# Designing an antibody Fv against the H repeat-associated yhhI domain protein

The target is the H repeat-associated yhhI domain protein from Gammaproteobacteria.

Target sequence: MELKKLMEHISVIPDYRQAWNVEHKLSDILLLTICAVISGAEGWEDIEDFGETHLDFLKQYGDFENGIPVHDTIARVVSQGKIT

Starting heavy (HC) and light (LC) chains, each numbered sequentially: VH: QVQLVQSGAEVKKPGASVKVSCKAFGYTFTDHLIHWVRQAPGQGLEWVGWIKTLNGNANYAQKFQGRVTMTRDTSISTAYMELSRLRSDDTAVYYCAREGGKASALDIWGQGTMVTVSS VL: DIQMTQSPSSVSASVGDRVTIACRASESIRRYLNWYQQRPGKAPQLLIYAASKLQSGVPSRFSGSGSGTDFTLTINSLQPEDFATYYCQQGRSSPYTFGGGTKLEIK

Folding the sequences together gives this model.
Amino acid sequence: MELKKLMEHISVIPDYRQAWNVEHKLSDILLLTICAVISGAEGWEDIEDFGETHLDFLKQYGDFENGIPVHDTIARVVSQGKIT
Amino acid sequence: QVQLVQSGAEVKKPGASVKVSCKAFGYTFTDHLIHWVRQAPGQGLEWVGWIKTLNGNANYAQKFQGRVTMTRDTSISTAYMELSRLRSDDTAVYYCAREGGKASALDIWGQGTMVTVSS
Amino acid sequence: DIQMTQSPSSVSASVGDRVTIACRASESIRRYLNWYQQRPGKAPQLLIYAASKLQSGVPSRFSGSGSGTDFTLTINSLQPEDFATYYCQQGRSSPYTFGGGTKLEIK
Repeated sequence: MELKKLMEHISVIPDYRQAWNVEHKLSDILLLTICAVISGAEGWEDIEDFGETHLDFLKQYGDFENGIPVHDTIARVVSQGKIT
Repeated sequence: QVQLVQSGAEVKKPGASVKVSCKAFGYTFTDHLIHWVRQAPGQGLEWVGWIKTLNGNANYAQKFQGRVTMTRDTSISTAYMELSRLRSDDTAVYYCAREGGKASALDIWGQGTMVTVSS
Repeated sequence: DIQMTQSPSSVSASVGDRVTIACRASESIRRYLNWYQQRPGKAPQLLIYAASKLQSGVPSRFSGSGSGTDFTLTINSLQPEDFATYYCQQGRSSPYTFGGGTKLEIK
């Protein structure tokens, strides 16, 4: 219930990347990152590990049919999203 | 008791459609994806697709795209797979399975539904 | 699509033997590899998930190993109930393809 509302808010954030060349949407990476951090993750590798452990849960709320992004991708996307 | 219970065996003619049901017991239905996997007599397992039980979005193997439709009714904790324009090589046992844990593992399987397509 | 190649296609062994079954992916699937057991006339059952993790209720004589593209299932000290067909499956990306199966028969 409340996670559905979170996803509604995340989904309005524009993805700054070229849509044709991304494996995971910005909203999905943010969903993963936020859920992991709330659960105590303390770095990009922890966020990746959280995703792998909770893949079935995350799949209900995001498009993770290609698994969980590696931590370097998570870090790059989240860091670039804060440029402005 | 966590389990998935499927509808009974079906005999169909080529060109017809079949709809198999899969009712979930003992867990929160919308917490897990449901996959469909088939097995032709004497053959291995073939992945057909999955459905997100929370929102109804589905994903199908390319081989079945355009012939398969996966739906669910959350009020009765039931998933459905409909396969249209049946051919004799669609004769198989069709399983539903729950995705649980990590690595997209299928931790609970239905008993299977035999679908026989013969002229 | 990621192809999963299982070997051998069949193996004959005796109670008490140790058996190893191989599964190879056409590209890296990291640790997204699952193993299933199917007894004749029954639905498959999950044995191993995430390459090496034992599903609840599965005897410790079963073990899994590997990452990337090469994986193994090992059964130590075979029991009569272990004679079945075994399948690997990748869970890395859709479509979630299965290996061709390995039939384990009593010698």

All structures and outcomes here are computed predictions, untested by experiment.

## The light-chain loops and heavy-chain contacts near target D56 and Q60

Step 1. Is the HC G100D + LC R30F + LC S93T variant a weaker or stronger partner for the target?

Prediction: Weaker, it appears, so the starting design remains the baseline. LC R30 forms salt bridges with target E48 and E52 and hydrogen-bonds to the target I68 backbone, which a phenylalanine side chain cannot do. HC G100D also puts an acid near target D56, while LC S93T alters a residue resting against target N66. The variant has no reliable pose, and any of these changes could be responsible.

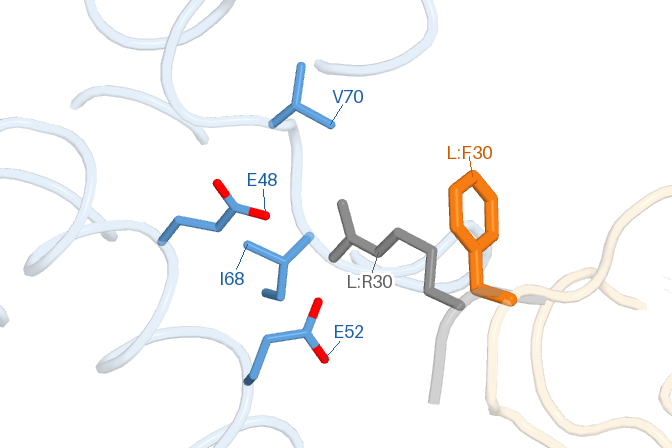
LC R30F, with the old side chain gray, the new one orange, and target E48, E52, I68 and V70 blue. These views use one predicted model apiece and draw its polar contacts as dashes; the text follows the consensus of the predictions, so the two can differ.

Step 2. Is the HC G101Y variant likely to gain or lose affinity?

Prediction: Likely to lose affinity, and the baseline stands. The HC G101 backbone hydrogen-bonds to target D56. Tyrosine may crowd this close approach or reshape the loop, though the variant cannot be placed with confidence.

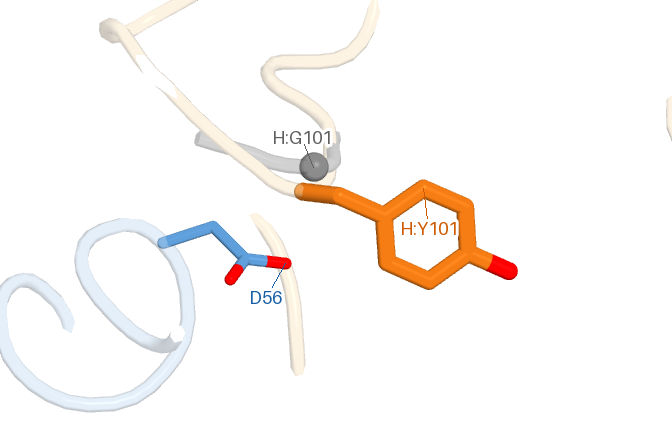
HC G101Y beside target D56.

Step 3. Is binding impaired by HC T30L?

Prediction: No, it is expected to be preserved, and the baseline stays. Threonine and leucine both hydrogen-bond to target Q60 through their backbone, which probably explains the tolerance.

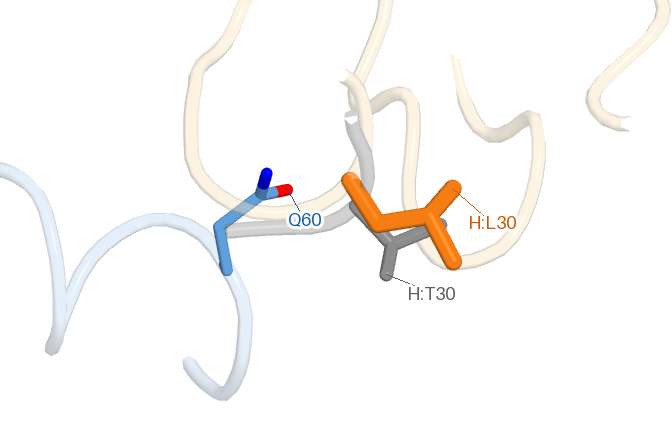
HC T30L beside target Q60.

Step 4. How does HC H32F + HC N59R + HC G101H affect the favourability of binding?

Prediction: It appears essentially unaffected, and the changes are not kept. HC R59 gains a salt bridge to target E65, where asparagine has no lasting contact. However, HC positions 32, 53 and 54 lose backbone hydrogen bonds to target Q60, and HC position 101 lets go of target D56. Gain and losses may cancel.

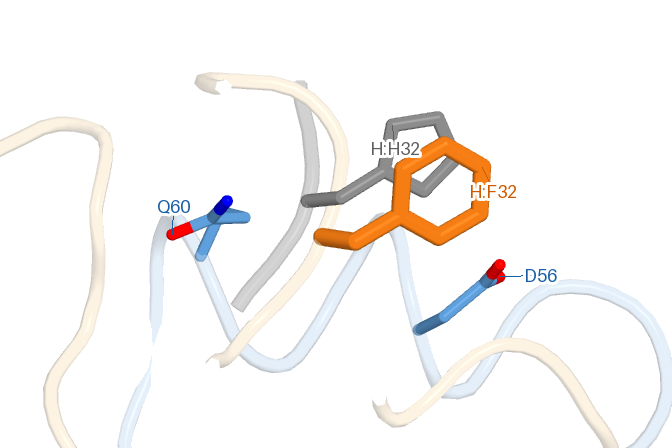
HC H32F with target D56 and Q60.

Step 5. Does HC T30Y + HC L33N + LC R30H compromise binding?

Prediction: Yes, modelled binding is compromised, and the baseline holds. HC L33 lies against target K59 and Q60, and HC T30 bonds to that glutamine through its backbone. Histidine, shorter than arginine and mostly neutral, is unlikely to maintain the LC R30 salt bridges. That is a plausible cause, but it is not isolated and no dependable pose emerges.

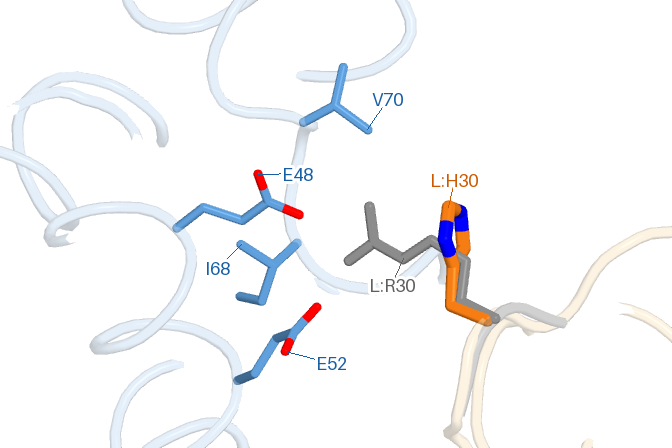
LC R30H laid onto the baseline pose, with target E48, E52, I68 and V70.

Step 6. Could LC S94L boost affinity for the target?

Prediction: Yes, it likely boosts binding, and the variant becomes the baseline. Leucine still sits against target E65, although serine's backbone hydrogen bond to it disappears, as does LC S93 packing against target N66. Elsewhere, HC G101 gains a backbone hydrogen bond with target L55. The larger nonpolar side chain may better cover the carbon stem of target E65.

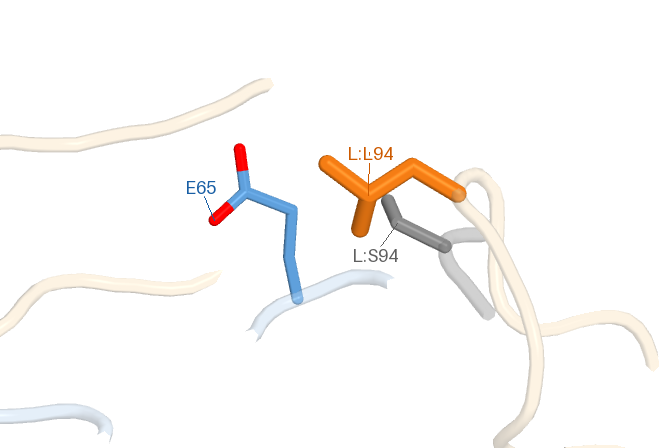
LC S94L beside target E65.

## CDR-H3, CDR-H2 and the region around target K59

Step 7. Does HC E99G make a weaker or stronger partner?

Prediction: Weaker, it appears, so glutamate stays. HC E99 packs against target K59 and forms a salt bridge with it, whereas glycine only grazes target D56. HC L33 gains contacts with that aspartate, but HC H32 and G101 lose hydrogen bonds to it. The missing charge pair is the likeliest cost.

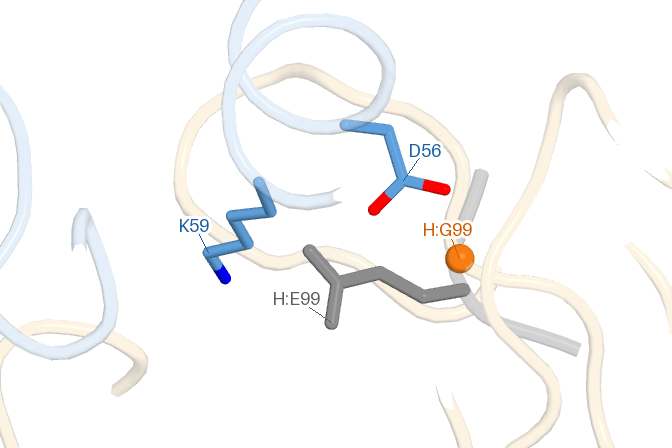
HC E99G with target D56 and K59.

Step 8. Is the HC K102G variant likely to gain or lose affinity?

Prediction: Likely to gain affinity, and the change joins LC S94L in the baseline. Lysine rests against target T53, while glycine scarcely reaches target E52, and HC G101 loses its backbone bonds to target L55 and D56. These contacts do not explain the gain.

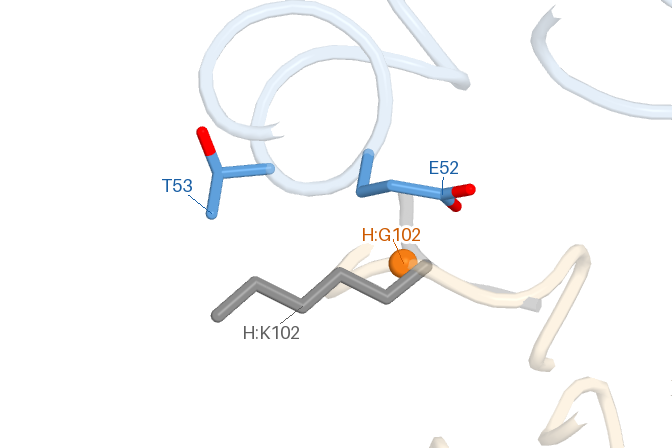
HC K102G with target E52 and T53.

Step 9. Is binding impaired by HC L54N?

Prediction: Yes, it is expected to be impaired, so leucine stays. HC L54 packs against target Q60 and Y61. Asparagine keeps the glutamine contacts and adds a hydrogen bond to its backbone, but loses the tyrosine. Nonpolar contact with target Y61 seems worth more than the added polar bond.

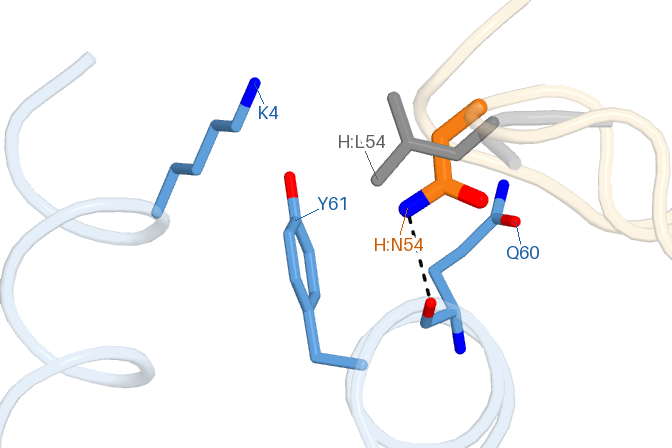
HC L54N with target K4, Q60 and Y61.

Step 10. How is the favourability of binding affected by HC T30N + HC E99Y + LC K53Y?

Prediction: It is computed to fall sharply, and the baseline is retained. Tyrosine cannot replace the HC E99 salt bridge to target K59. HC T30 binds through its backbone and LC K53 has no persistent contact, so HC E99Y is the leading suspect. With combined changes and no trustworthy pose, this remains an inference.

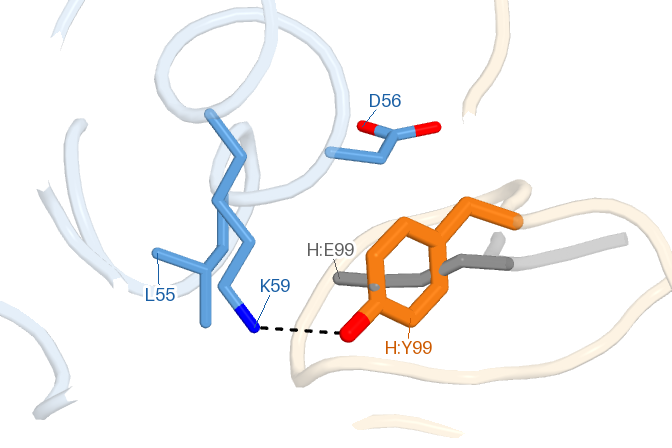
HC E99Y with target L55, D56 and K59.

Step 11. Does HC E99G compromise binding now that the baseline carries HC K102G?

Prediction: Yes, modelled binding is again compromised, and the change is dropped. The packing and salt bridge with target K59 give way to a faint contact with target D56. The same result in both backgrounds supports a direct role for the glutamate.

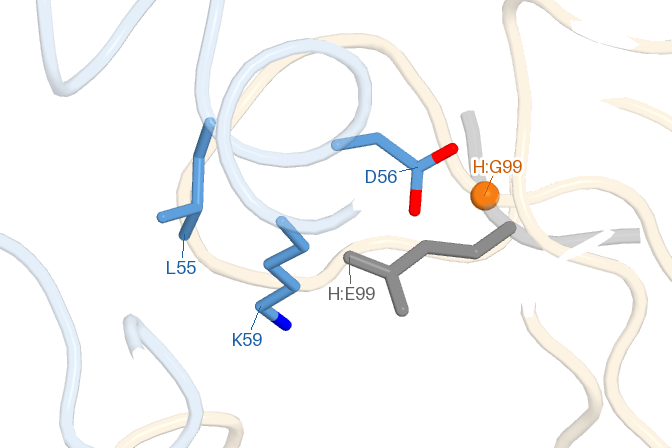
HC E99G with target L55, D56 and K59.

Step 12. Could LC S93K boost affinity?

Prediction: No, binding likely stays level, and serine remains. LC S93 only brushes target E65 and N66, and lysine only brushes the latter. The added charge finds no salt bridge, which may be why it brings no benefit.

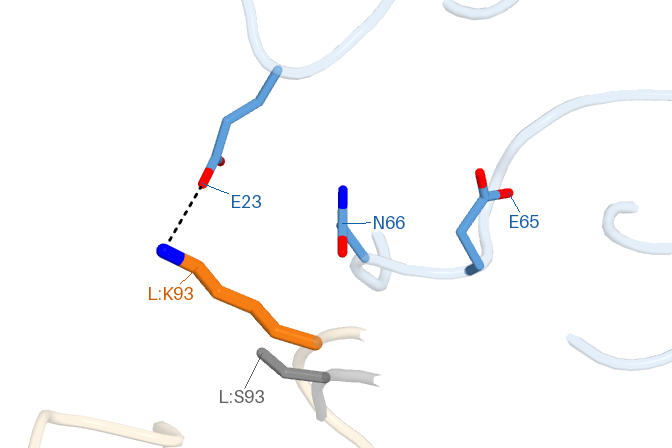
LC S93K with target E23, E65 and N66.

Step 13. Is the HC E99K variant a weaker or stronger partner?

Prediction: Far weaker, it appears, and the baseline stands. Lysine replaces the acid paired with target K59, and no reliable pose results. Repulsion between like charges could explain why this costs more than glycine does.

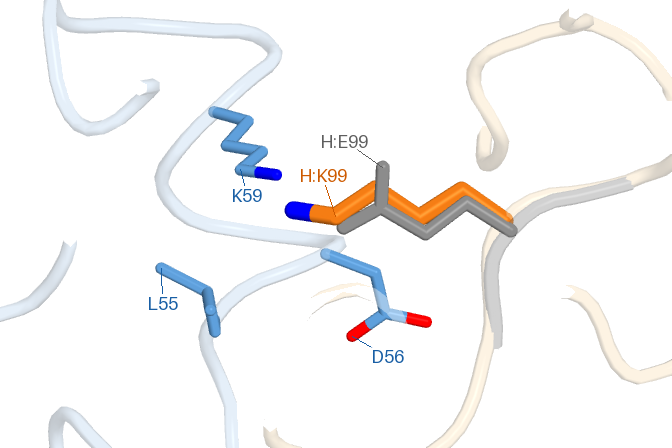
HC E99K laid onto the baseline pose, with target L55, D56 and K59.

Step 14. Is the HC K52Y variant likely to gain or lose affinity?

Prediction: Likely to lose a great deal, so lysine stays. HC K52 forms a salt bridge with target D63, lies along target K59, and hydrogen-bonds to the backbones of target K59 and G62. The variant's placement is uncertain, but a bulky neutral ring seems ill suited to oxygens gathered around an ammonium group.

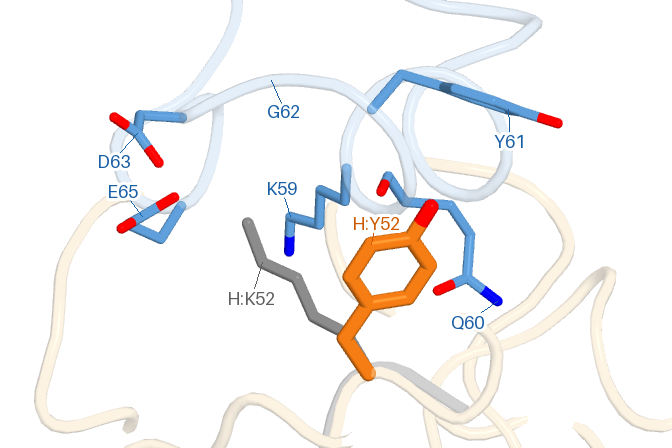
HC K52Y laid onto the baseline pose, with target residues including K59, G62, D63 and E65.

## The heavy-chain loops along target E52 to Y61

Step 15. Is binding impaired by HC D31T?

Prediction: No, it is expected to be preserved, and the baseline is unchanged. Aspartate makes only glancing contact with target D56 and Q60, and threonine only with the latter, so neither seems to contribute much.

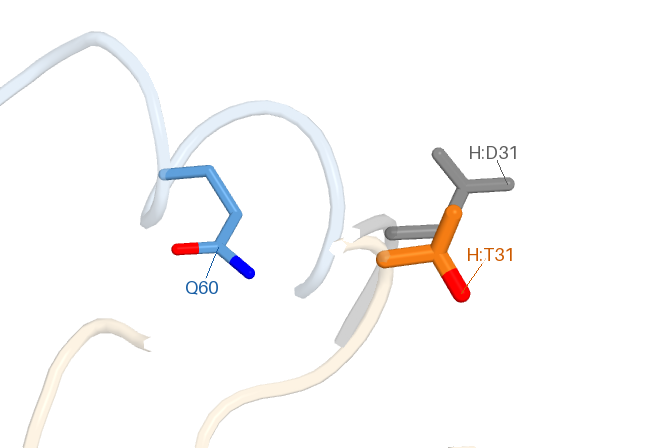
HC D31T beside target Q60.

Step 16. How does HC D31T + HC L33G + HC G102E affect the favourability of binding?

Prediction: It is computed to go up, and all three changes enter the baseline. HC T31 stays peripheral, HC G33 gives up leucine's packing against target K59 and Q60, and HC E102 settles against target E52 and T53. HC G101 gains backbone hydrogen bonds with target D56. HC K52 loses its contacts with target K59 but gains a salt bridge to target E65, while HC T30 loses its bond to target Q60.

Removing leucine may let the loops resettle, and glutamate's packing may help despite the nearby acid. HC D31T alone is neutral, but neither other change is isolated, so the credit belongs to the combination.

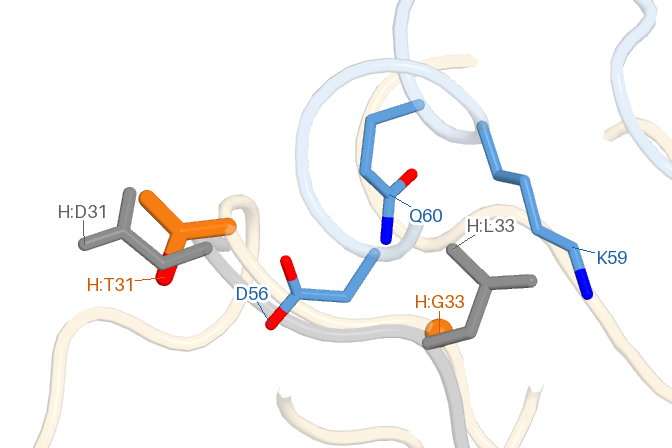
HC L33G + HC D31T with target D56, K59 and Q60.

Step 17. Does HC T53Y + HC G101W + HC E102N compromise binding?

Prediction: Yes, modelled binding is severely compromised, and the baseline holds. Before the changes, HC T53 hydrogen-bonds to target Q60, HC G101 bonds to target D56, and HC E102 lies against target E52 and T53. Large rings may obstruct these close approaches, but the variant has no credible pose and the effects cannot be separated.

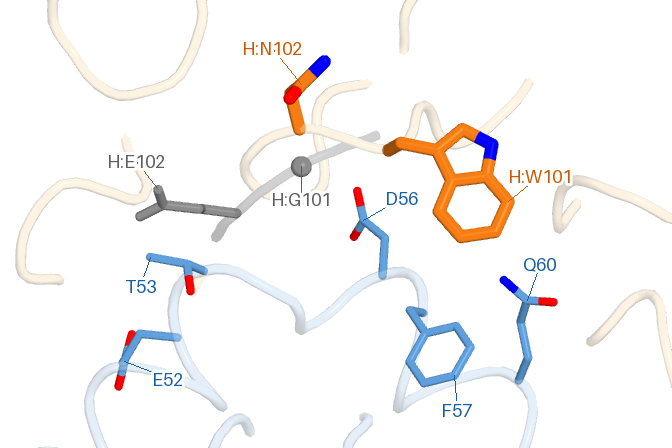
HC G101W + HC E102N with target E52, T53, D56, F57 and Q60.

Step 18. Could HC L54S boost affinity?

Prediction: No, it likely reduces binding, and leucine is kept. Serine adds hydrogen bonds to target Q60, and LC R30 regains a salt bridge to target E48, yet packing against target Y61 is lost. As with asparagine, extra polar contacts apparently fail to replace it.

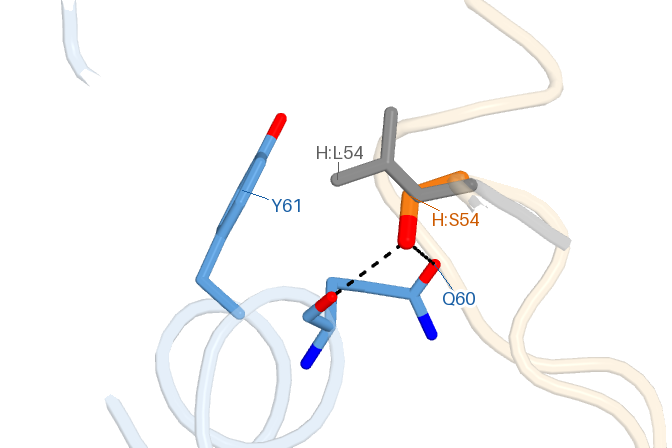
HC L54S with target Q60 and Y61.

## The whole interface

The best design carries HC D31T + HC L33G + HC K102E + LC S94L, accumulated in steps 6, 8 and 16. It is predicted to bind far better than the starting design, with moderate confidence in the modelled interface.

Final sequences: VH: QVQLVQSGAEVKKPGASVKVSCKAFGYTFTTHGIHWVRQAPGQGLEWVGWIKTLNGNANYAQKFQGRVTMTRDTSISTAYMELSRLRSDDTAVYYCAREGGEASALDIWGQGTMVTVSS VL: DIQMTQSPSSVSASVGDRVTIACRASESIRRYLNWYQQRPGKAPQLLIYAASKLQSGVPSRFSGSGSGTDFTLTINSLQPEDFATYYCQQGRSLPYTFGGGTKLEIK

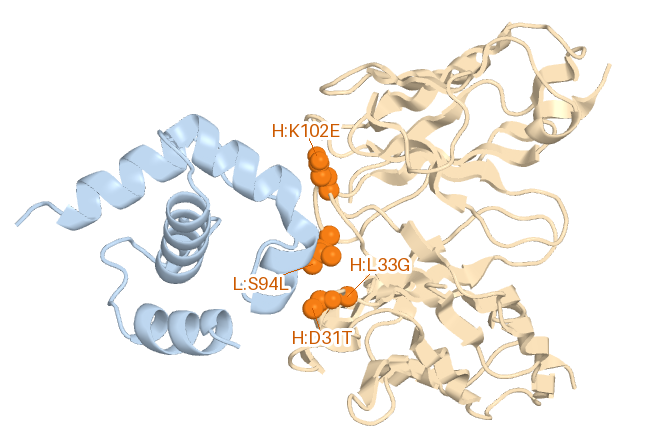
The final complex, with the target pale blue, the binder pale orange, and side chains that differ from the start as orange spheres.

The predictions favor an acid at HC 99 to pair with target K59, and a lysine at HC 52 to meet target D63, E65 and the G62 backbone. At HC 54 they favor nonpolar leucine against target Y61, and at LC 94 leucine against target E65. Each preference is supported by a single change.

They also favor glycine at HC 101, whose backbone approaches target D56. Arginine at LC 30, facing target E52, and threonine at HC 53, bonding to target Q60, look worth keeping, although that evidence comes from combined changes. At HC 102, glycine is favored over lysine despite the acidic surroundings, and glutamate does well together with HC G33 and T31. HC 30, HC 31 and LC 93 tolerate the single changes tried, without predicted gain.

The predictions argue against removing or reversing the HC 99 charge, placing large aromatic rings at HC 52 or HC 101, and trading the HC 54 contact with target Y61 for more hydrogen bonds.